# Substitutions in a minibinder against a bacterial cysteine methyltransferase

The binder covered a largely helical surface of a bacterial cysteine methyltransferase, where exposed nonpolar side chains lay among charged ones. All structures and effects on binding described here came from prediction, and none was measured in a laboratory.

Target sequence: MSFFKEVYRVVKKIPKGKVLSYGQVAAMLGNPRAARQVGWALNGLQKSEKGMTETPWWRVVNKVGYLSIRGDDPTVKFLQRELLEKEGIKVSEEMVVDMDVYGWRQ

Starting binder (77 residues): MEEKIEEVKKENEELAEKLKKKGIKVRIFLLNIGPPIKIKKKVGGWLVFAIDFADMSDEEKLKELEEIKEDLEKLLQ

This is the structural model for those sequences.
């Protein structure tokens, strides 16, 4: 199974109302140094309608809780915030989630 | 009914492309995994629609897609 598909499998395990960092996802895959590659896998979902509709990519943030997902326009980061807030996760005006409150302890 | 749902999805993407040629930026996110959302909002010069279909019947999905279509057609006028 490809590394990207393994990332998607782990991300699907993140419960509603909780988040992980890219590094935490990488660590769950046995590759704690692969946070950048986790980011690449999640950015790859933007190129796939099925991936965007079936994987809770919005539940992954950076290690300080910043919504760091990248795109050519602001709409994906906006959608990430909206989805997190619909799950009861507070996102600051600076696009930061409190990892002490919302971080998933798996 | 699934064929009609896919037809309206394609019509909405075509309408969004026509609007883009007129300088009106539209983004449509269709999700099937999450908490229920229905969003219509302007963000950074984009008009954004986002809908999660996970708990919807085919009739409900079609209704939501037709509502987006109506909004896009009004913008083209």
């Amino acid at each position: 199974m490809s590394f990207f598909k393994e990332v998607y499998r782990v991300v699907k395990k993140i419960p509603k109302g909780k988040v992980l960092s890219y590094g935490q996802v990488a660590a769950m895959l046995g590759n704690p140094r692969a946070a950048r590659q986790v980011g690449w896998a999640l950015n790859g979902l933007q190129k796939s309608e099925k991936g965007m509709t079936e994987t809770p990519w919005w539940r992954v943030v950076n290690k300080v809780g910043y919504l760091s997902i990248r795109g050519d326009d602001p709409t994906v980061k906006f959608l990430q915030r909206e989805l997190l807030e619909k799950e009861g996760i507070k996102v600051s005006e600076e696009m930061v989630v409190d990892m002490d409150v919302y971080g998933w302890r798996q | 009914m699934e064929e009609k749902i896919e037809e309206v999805k394609k019509e909405n993407e075509e309408l969004a492309e026509k609007l883009k040629k007129k300088g009106i930026k539209v983004r449509i996110f269709l999700l099937n995994i999450g908490p229920p959302i229905k969003i219509k909002k302007k963000v950074g010069g984009w008009l954004v629609f986002a809908i999660d279909f996970a708990d919807m019947s085919d009739e409900e999905k079609l209704k939501e897609l037709e509502e987006i279509k109506e909004d896009l057609e009004k913008l083209l006028q």

The binder's strands lay across target Met52, Pro74, Thr75, Val76, Phe78, Leu79 and Leu83, with Asp73 at the edge. The loop between its first two strands reached target Thr53, Trp58, Lys86 and Glu87. Each mutant was made from the running best, initially the starting design, and compared with it. All substitutions were in the binder.

## F29T/V43E/W46Y

With F29T/V43E/W46Y, the binder was predicted to grip the target far more loosely than the running best, and no reliable complex emerged. Binder Phe29 had packed against target Met52, Thr75, Val76 and Leu79, while Val43 covered Pro74 and Phe78, and Trp46 covered Asp73, Pro74 and Thr75. Smaller or more polar replacements probably shielded this surface poorly.

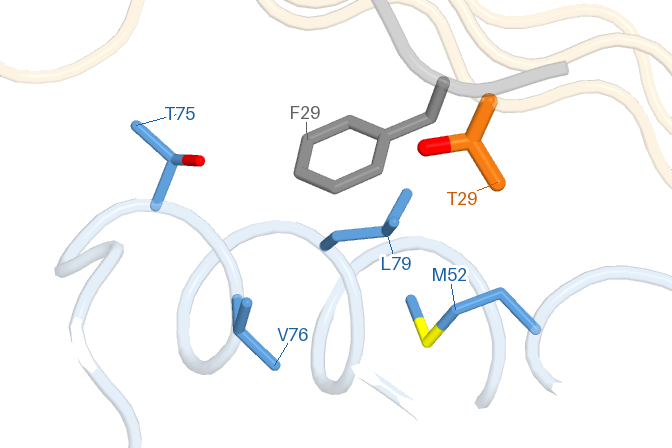
F29T beside target Met52, Thr75, Val76 and Leu79, with the old side chain gray, the new one orange and target residues blue. The close-ups each come from a single predicted structure, whose polar contacts are dashed; the description keeps to bonds found in a majority of the models.

## R27K/I33S/K41N

The R27K/I33S/K41N mutant was a much weaker predicted hit than the running best, with no dependable pose. Binder Arg27 had formed a salt bridge with target Asp73, Ile33 had rested on Glu54 and Thr55, and Lys41 on Phe78. Lysine retains arginine's charge but lacks its flat, hydrogen-bonding guanidinium group. That may have mattered, as may the shortening of the other two side chains.

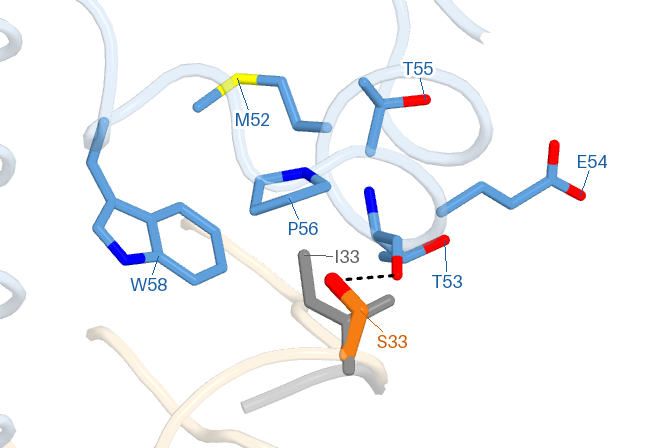
I33S near target Met52, Thr53, Glu54, Thr55, Pro56 and Trp58.

## L30I/P36L

With L30I/P36L, predicted recognition of the target improved, and this mutant became the running best. Binder residue 30, on the first strand, traded a marginal contact with target Thr53 for equally faint ones with Glu49 and Met52. Loop residue 36 still only grazed target Lys86. Nearby, binder Leu31 moved from target Leu83 to Leu79, Asn32 lost its backbone hydrogen bond with Thr53, and Ile33 left Glu54. These contacts did not explain the gain.

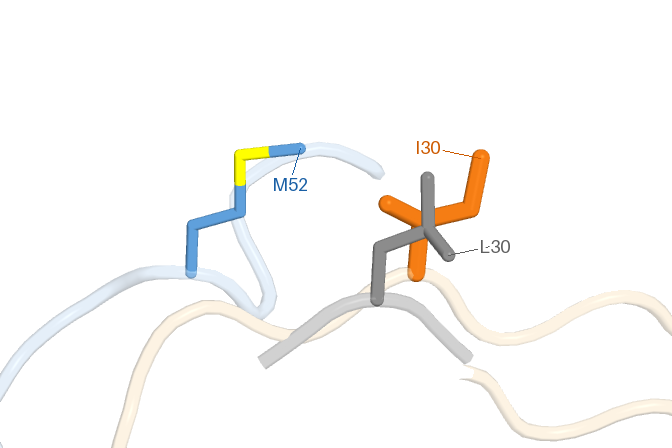
L30I beside target Met52.

## K41N/F53A

The binder bearing K41N/F53A was predicted to engage the target far less tightly than the running best. Binder Lys41, on the second strand, had packed against target Phe78, albeit near the like charge of Arg81; asparagine scarcely reached the ring. Binder residue 53 made no consistent target contact in either form, so alanine may have acted through the binder's own packing. A new backbone hydrogen bond from binder Asn32 to target Thr53 did not compensate.

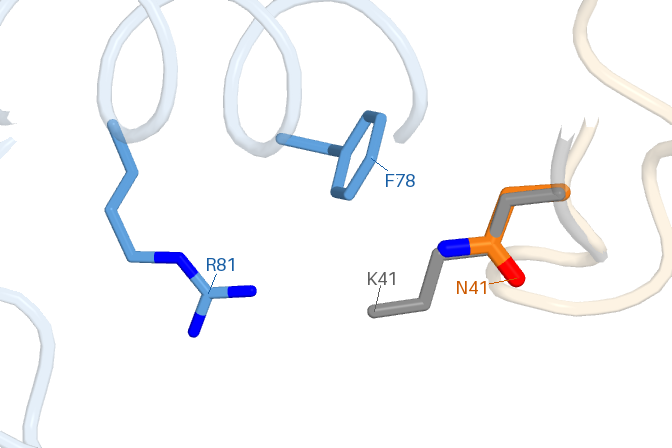
K41N beside target Phe78 and Arg81.

## F29M/N32D/F53T

Swapped into the running best, F29M/N32D/F53T severely impaired predicted binding and left the pose uncertain. Binder Phe29 had covered target Thr75, Val76 and Leu79, whereas Asn32 only brushed Met52 and Phe53 had no stable partner. Flexible methionine may have been a poor replacement for the rigid ring, although the accompanying substitutions could also have contributed.

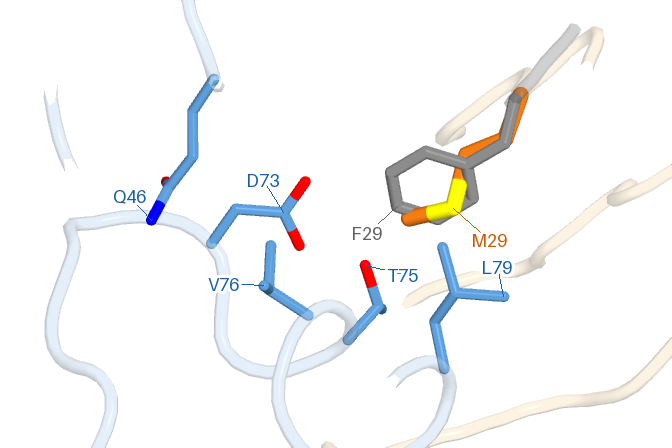
F29M near target Gln46, Asp73, Thr75, Val76 and Leu79.

## N32Q/K41E

Once N32Q/K41E was made, the modelled binder gripped the target about as tightly as the running best, which was retained. Binder Gln32 formed a backbone hydrogen bond to target Thr53, and Trp46 gained contact with Pro74. Binder Glu41 kept the packing on target Phe78 while removing the positive charge near Arg81. These apparently favorable changes yielded no net gain.

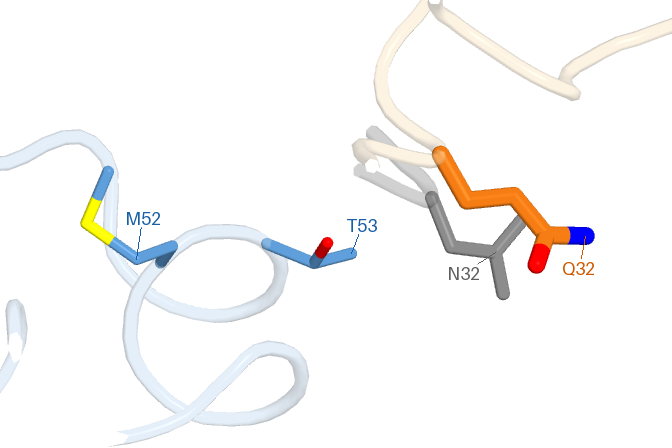
N32Q beside target Met52 and Thr53.

## R27L/I30L

The R27L/I30L mutant was a far weaker computed hit than the running best and could not be placed reliably. Binder Arg27 had paired with target Asp73 and both packed against and hydrogen-bonded to Thr75. Leucine can make neither polar interaction. Because I30L merely restored the starting residue, the loss of arginine was the likelier cause.

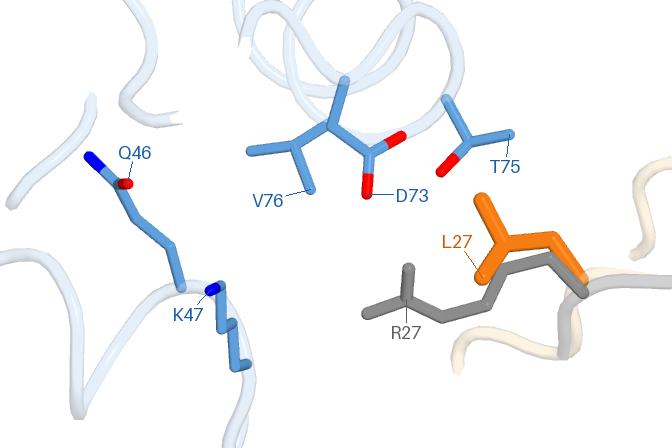
R27L, with the mutant laid onto the earlier pose, near target Gln46, Lys47, Asp73, Thr75 and Val76.

## F29Y/W46N

With F29Y/W46N, predicted recognition deteriorated sharply, and no credible pose remained. Tyrosine added a hydroxyl to the binder ring that had lain on target Thr75, Val76 and Leu79, where burying a polar group could be costly. Asparagine removed the broad indole of binder Trp46, which had also covered Thr75. Either change could have disrupted this patch.

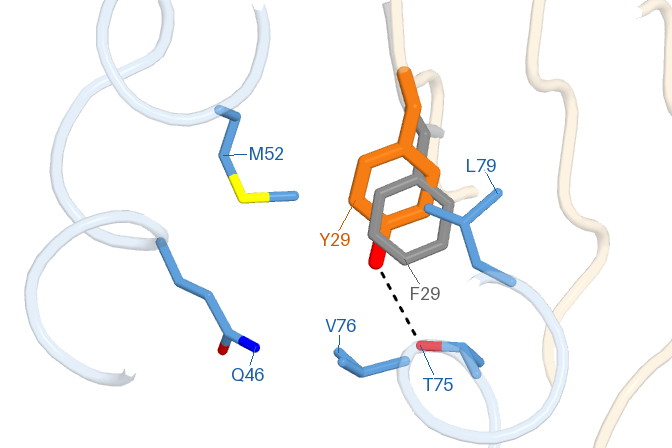
F29Y near target Gln46, Met52, Thr75, Val76 and Leu79.

## E13A/R27I/L36T

The binder bearing E13A/R27I/L36T was expected to engage the target much less tightly than the running best, and its placement was unresolved. Binder Glu13, in the first helix, had made no lasting target contact, and Leu36 had only skimmed target Lys86. Suspicion therefore fell on binder Ile27, which could not reproduce arginine's polar bonds to target Asp73 and Thr75.

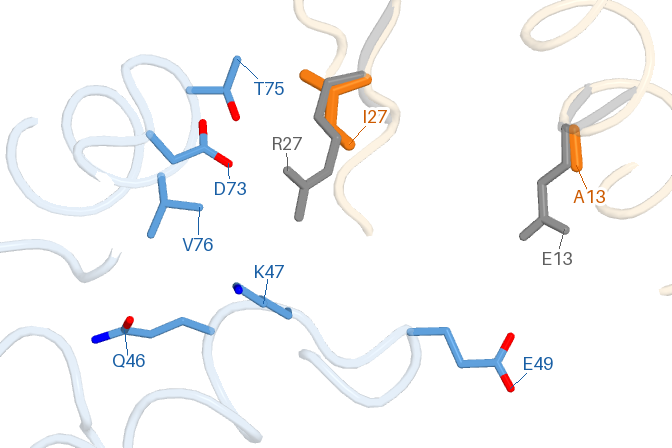
R27I and E13A, with the mutant laid onto the earlier pose, near target Gln46, Lys47, Glu49, Asp73, Thr75 and Val76.

## N32S/I33S

Introduced into the running best, N32S/I33S impaired predicted binding. Both serines hydrogen-bonded to the backbone of target Thr53, but the packing of binder Ile33 on Thr53 and Trp58 disappeared. Binder Leu31 shifted from target Leu79 to Leu83, Pro35 gained Leu83 and Glu87, and Val48 lost Phe78. The added hydrogen bonds, which must compete with water, apparently did not repay the lost nonpolar contact.

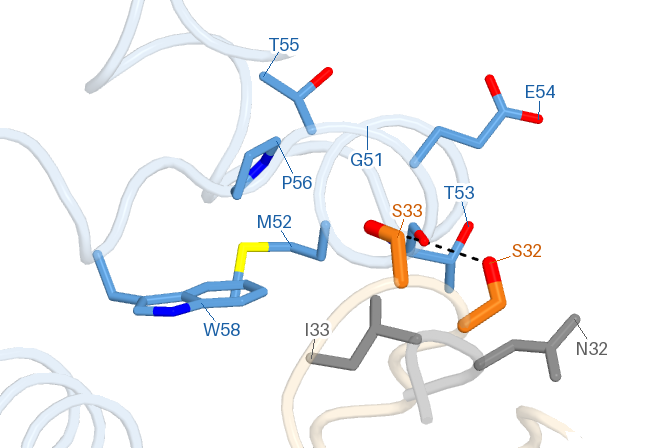
I33S and N32S beside target residues Gly51 to Pro56 and Trp58.

## F29M/L31E/L36T

After F29M/L31E/L36T, the binder was predicted to hold the target far more loosely than the running best, without a trustworthy pose. Binder Phe29 and Leu31 had both covered target Leu79, while Leu36 was peripheral. Removing the ring and introducing a carboxylate beside this nonpolar residue probably undermined the center of the interface.

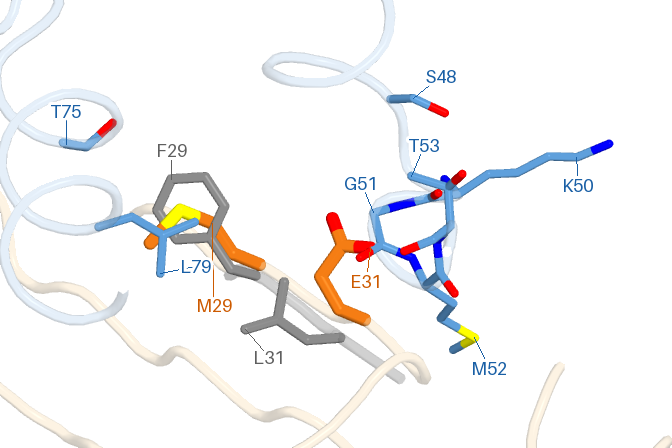
F29M and L31E, with the mutant laid onto the earlier pose, near target Ser48, Lys50, Gly51, Met52, Thr53, Thr75 and Leu79.

## I37D/K41D/V43Y

The I37D/K41D/V43Y mutant was a predicted hit comparable to the running best and was not carried forward. Binder Asp37 gave up isoleucine's packing on target Lys86, but Asp41 stayed on Phe78 and Tyr43 preserved contact with Pro74 and Phe78. Binder Asn32 and Pro35 gained backbone hydrogen bonds to target Thr53 and Lys86, respectively, and Trp46 reached Pro74. Gains and losses may have balanced.

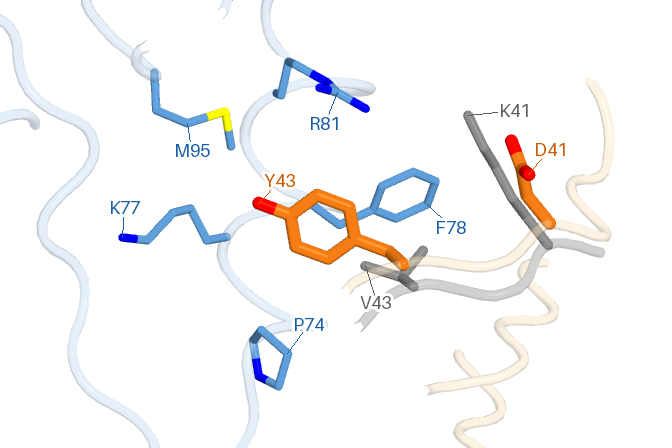
V43Y and K41D near target Pro74, Lys77, Phe78, Arg81 and Met95.

## R27P/G44A

With R27P/G44A, computed recognition deteriorated greatly, and no convincing complex formed. Proline removed binder Arg27's bonds to target Asp73 and Thr75, and its missing backbone NH could have disturbed the strand. Binder Gly44 had hardly contacted target Pro74, although alanine might have strained that loop.

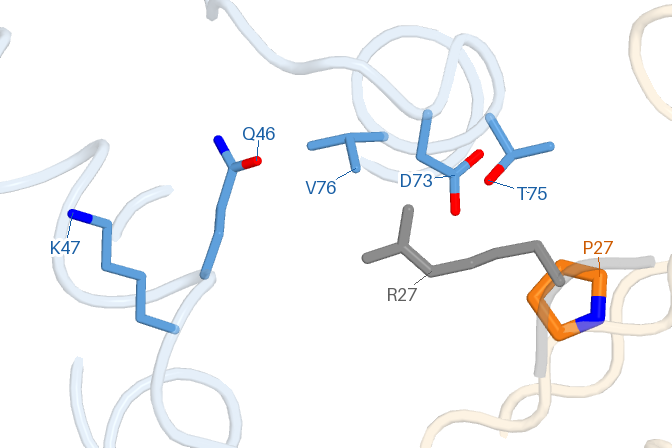
R27P near target Gln46, Lys47, Asp73, Thr75 and Val76.

## L36V/V43T

The binder bearing L36V/V43T was modelled to engage the target far less tightly than the running best, in a shifted pose. Binder Val36 lost the faint contact with target Lys86, and Thr43 kept Phe78 but lost Pro74. Binder Ile39 and Lys41 came off target Phe78, and Arg27 lost its hydrogen bond to Thr75. A new salt bridge between binder Lys41 and target Glu82 apparently could not offset these losses.

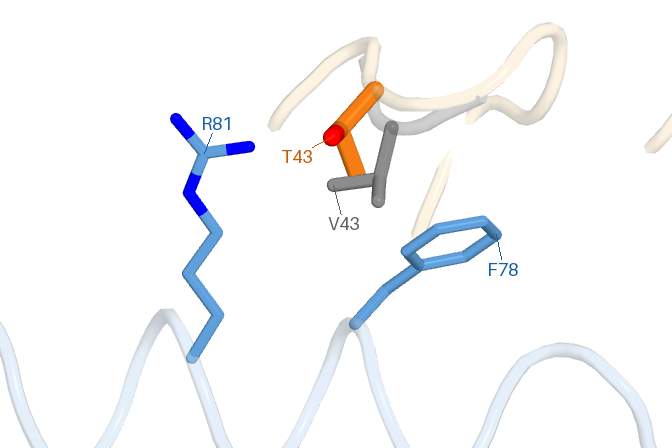
V43T beside target Phe78 and Arg81, with the old binder laid onto the new pose.

## P35H/I37L/K41E

Placed in the running best, P35H/I37L/K41E boosted predicted binding, and all three substitutions were carried forward. Binder Pro35 had lacked a consistent partner, whereas His35 packed against target Leu83, Lys86 and Glu87 and hydrogen-bonded to Glu87. Binder Leu37 stayed on target Lys86, and Glu41 stayed on Phe78 without repelling Arg81, although Leu31 lost Leu79. Histidine's combination of a flat ring and a hydrogen-bond donor plausibly helped, but its effect was not isolated.

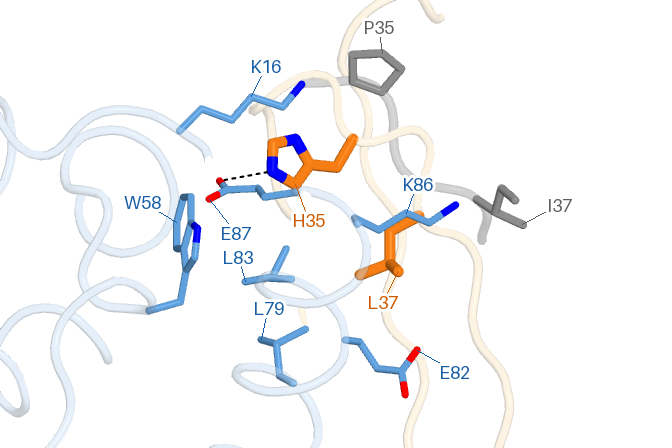
P35H and I37L near target Lys16, Trp58, Leu79, Glu82, Leu83, Lys86 and Glu87.

## N32Q/F53L

Once N32Q/F53L was made, the binder was predicted to grip the target far more tightly, and it became the running best. Binder Gln32 kept asparagine's backbone hydrogen bond to target Thr53, and its longer side chain added one to Glu49. Binder Leu53 lost phenylalanine's slight contact with target Glu49, and His35 exchanged Leu83 for Lys16. N32Q had earlier accompanied K41E without a gain or a Glu49 bond, so any benefit probably depended on Leu53 or the remodelled loop.

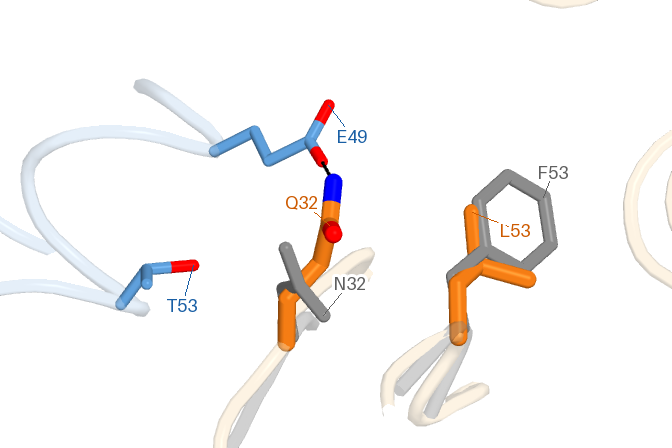
N32Q and F53L near target Glu49 and Thr53.

## R27Q/Q32F

The R27Q/Q32F mutant was a much weaker predicted hit than the running best. Binder Gln27 still packed on target Thr75 but lost the hydrogen bond to it and the salt bridge with Asp73. Binder Phe32 packed on target Thr53 and kept the backbone bond, but could not hydrogen-bond to Glu49. Binder His35 also left target Lys16. Packing alone did not appear to replace these polar interactions.

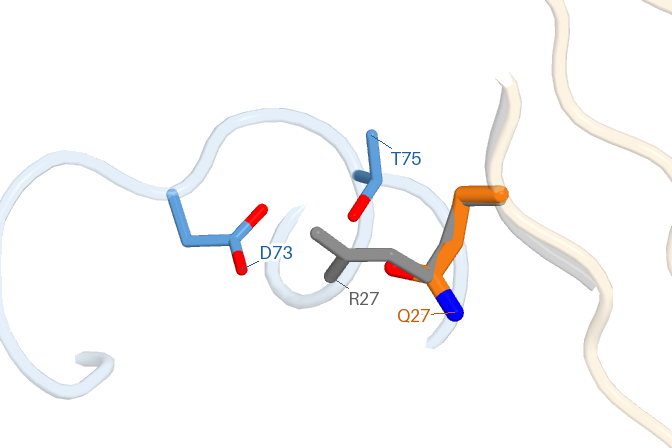
R27Q beside target Asp73 and Thr75.

## I30Y/Q32D

With I30Y/Q32D, predicted recognition deteriorated markedly. Binder Tyr30 packed on target Glu49, as isoleucine had by this stage. Binder Asp32 retained the backbone bond to target Thr53 but lost the bond to Glu49, and His35 again left Lys16. A short, negative side chain was probably ill suited to the neighboring glutamate, although tyrosine's bulk may also have contributed.

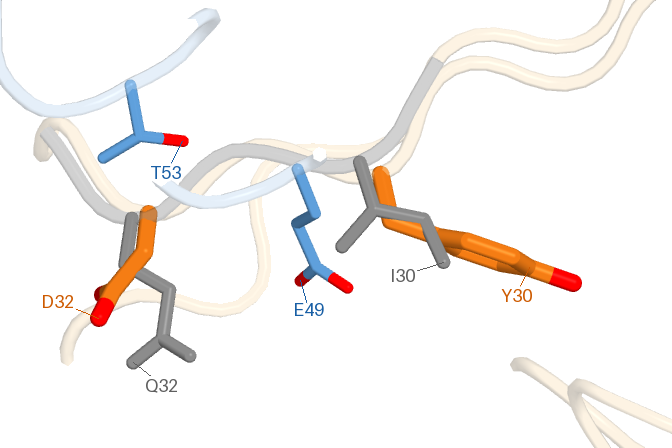
Q32D and I30Y near target Glu49 and Thr53.

## Final design and interface requirements

The best design overall carried L30I/N32Q/P35H/P36L/I37L/K41E/F53L. Its interface was confidently modelled, and it was predicted to bind far better than the starting design.

Final binder: MEEKIEEVKKENEELAEKLKKKGIKVRIFILQIGHLLKIKEKVGGWLVFAIDLADMSDEEKLKELEEIKEDLEKLLQ

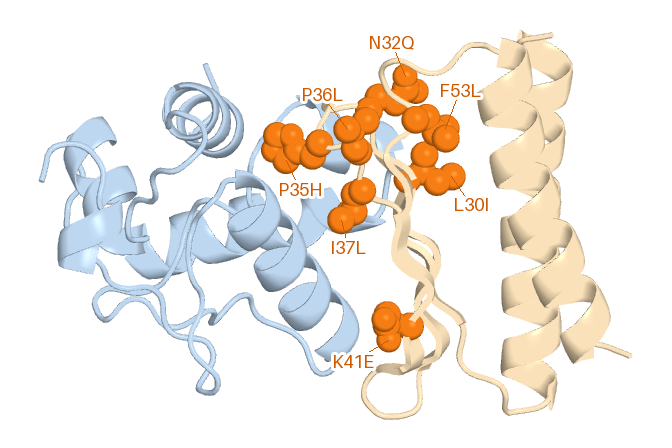
The final complex, with the target pale blue, the binder pale orange and side chains differing from the start shown as orange spheres.

The predictions favored a nonpolar center, with binder Phe29 on target Met52, Thr75, Val76 and Leu79, Leu31 on Met52 and Leu83, and Trp46 and Val48 on Thr75. Binder Ile33 covered target Thr53 and Trp58, while Ile39, Glu41 and Val43 covered Phe78.

At the rim, they favored hydrogen-bond donors facing the target's acidic residues: binder Arg27 to Asp73, Gln32 to Glu49 and His35 to Glu87. Binder Lys9 also formed a salt bridge with target Glu49. Binder positions 37, 41 and 43 were more permissive, accepting acids at the first two and tyrosine at the third.

Every mutant that replaced binder Arg27 or Phe29 fared far worse in prediction, although each carried other substitutions. The predictions also disfavored aspartate at binder position 32, small or polar replacements for Leu31, Ile33 or Trp46, and changes that uncovered target Phe78.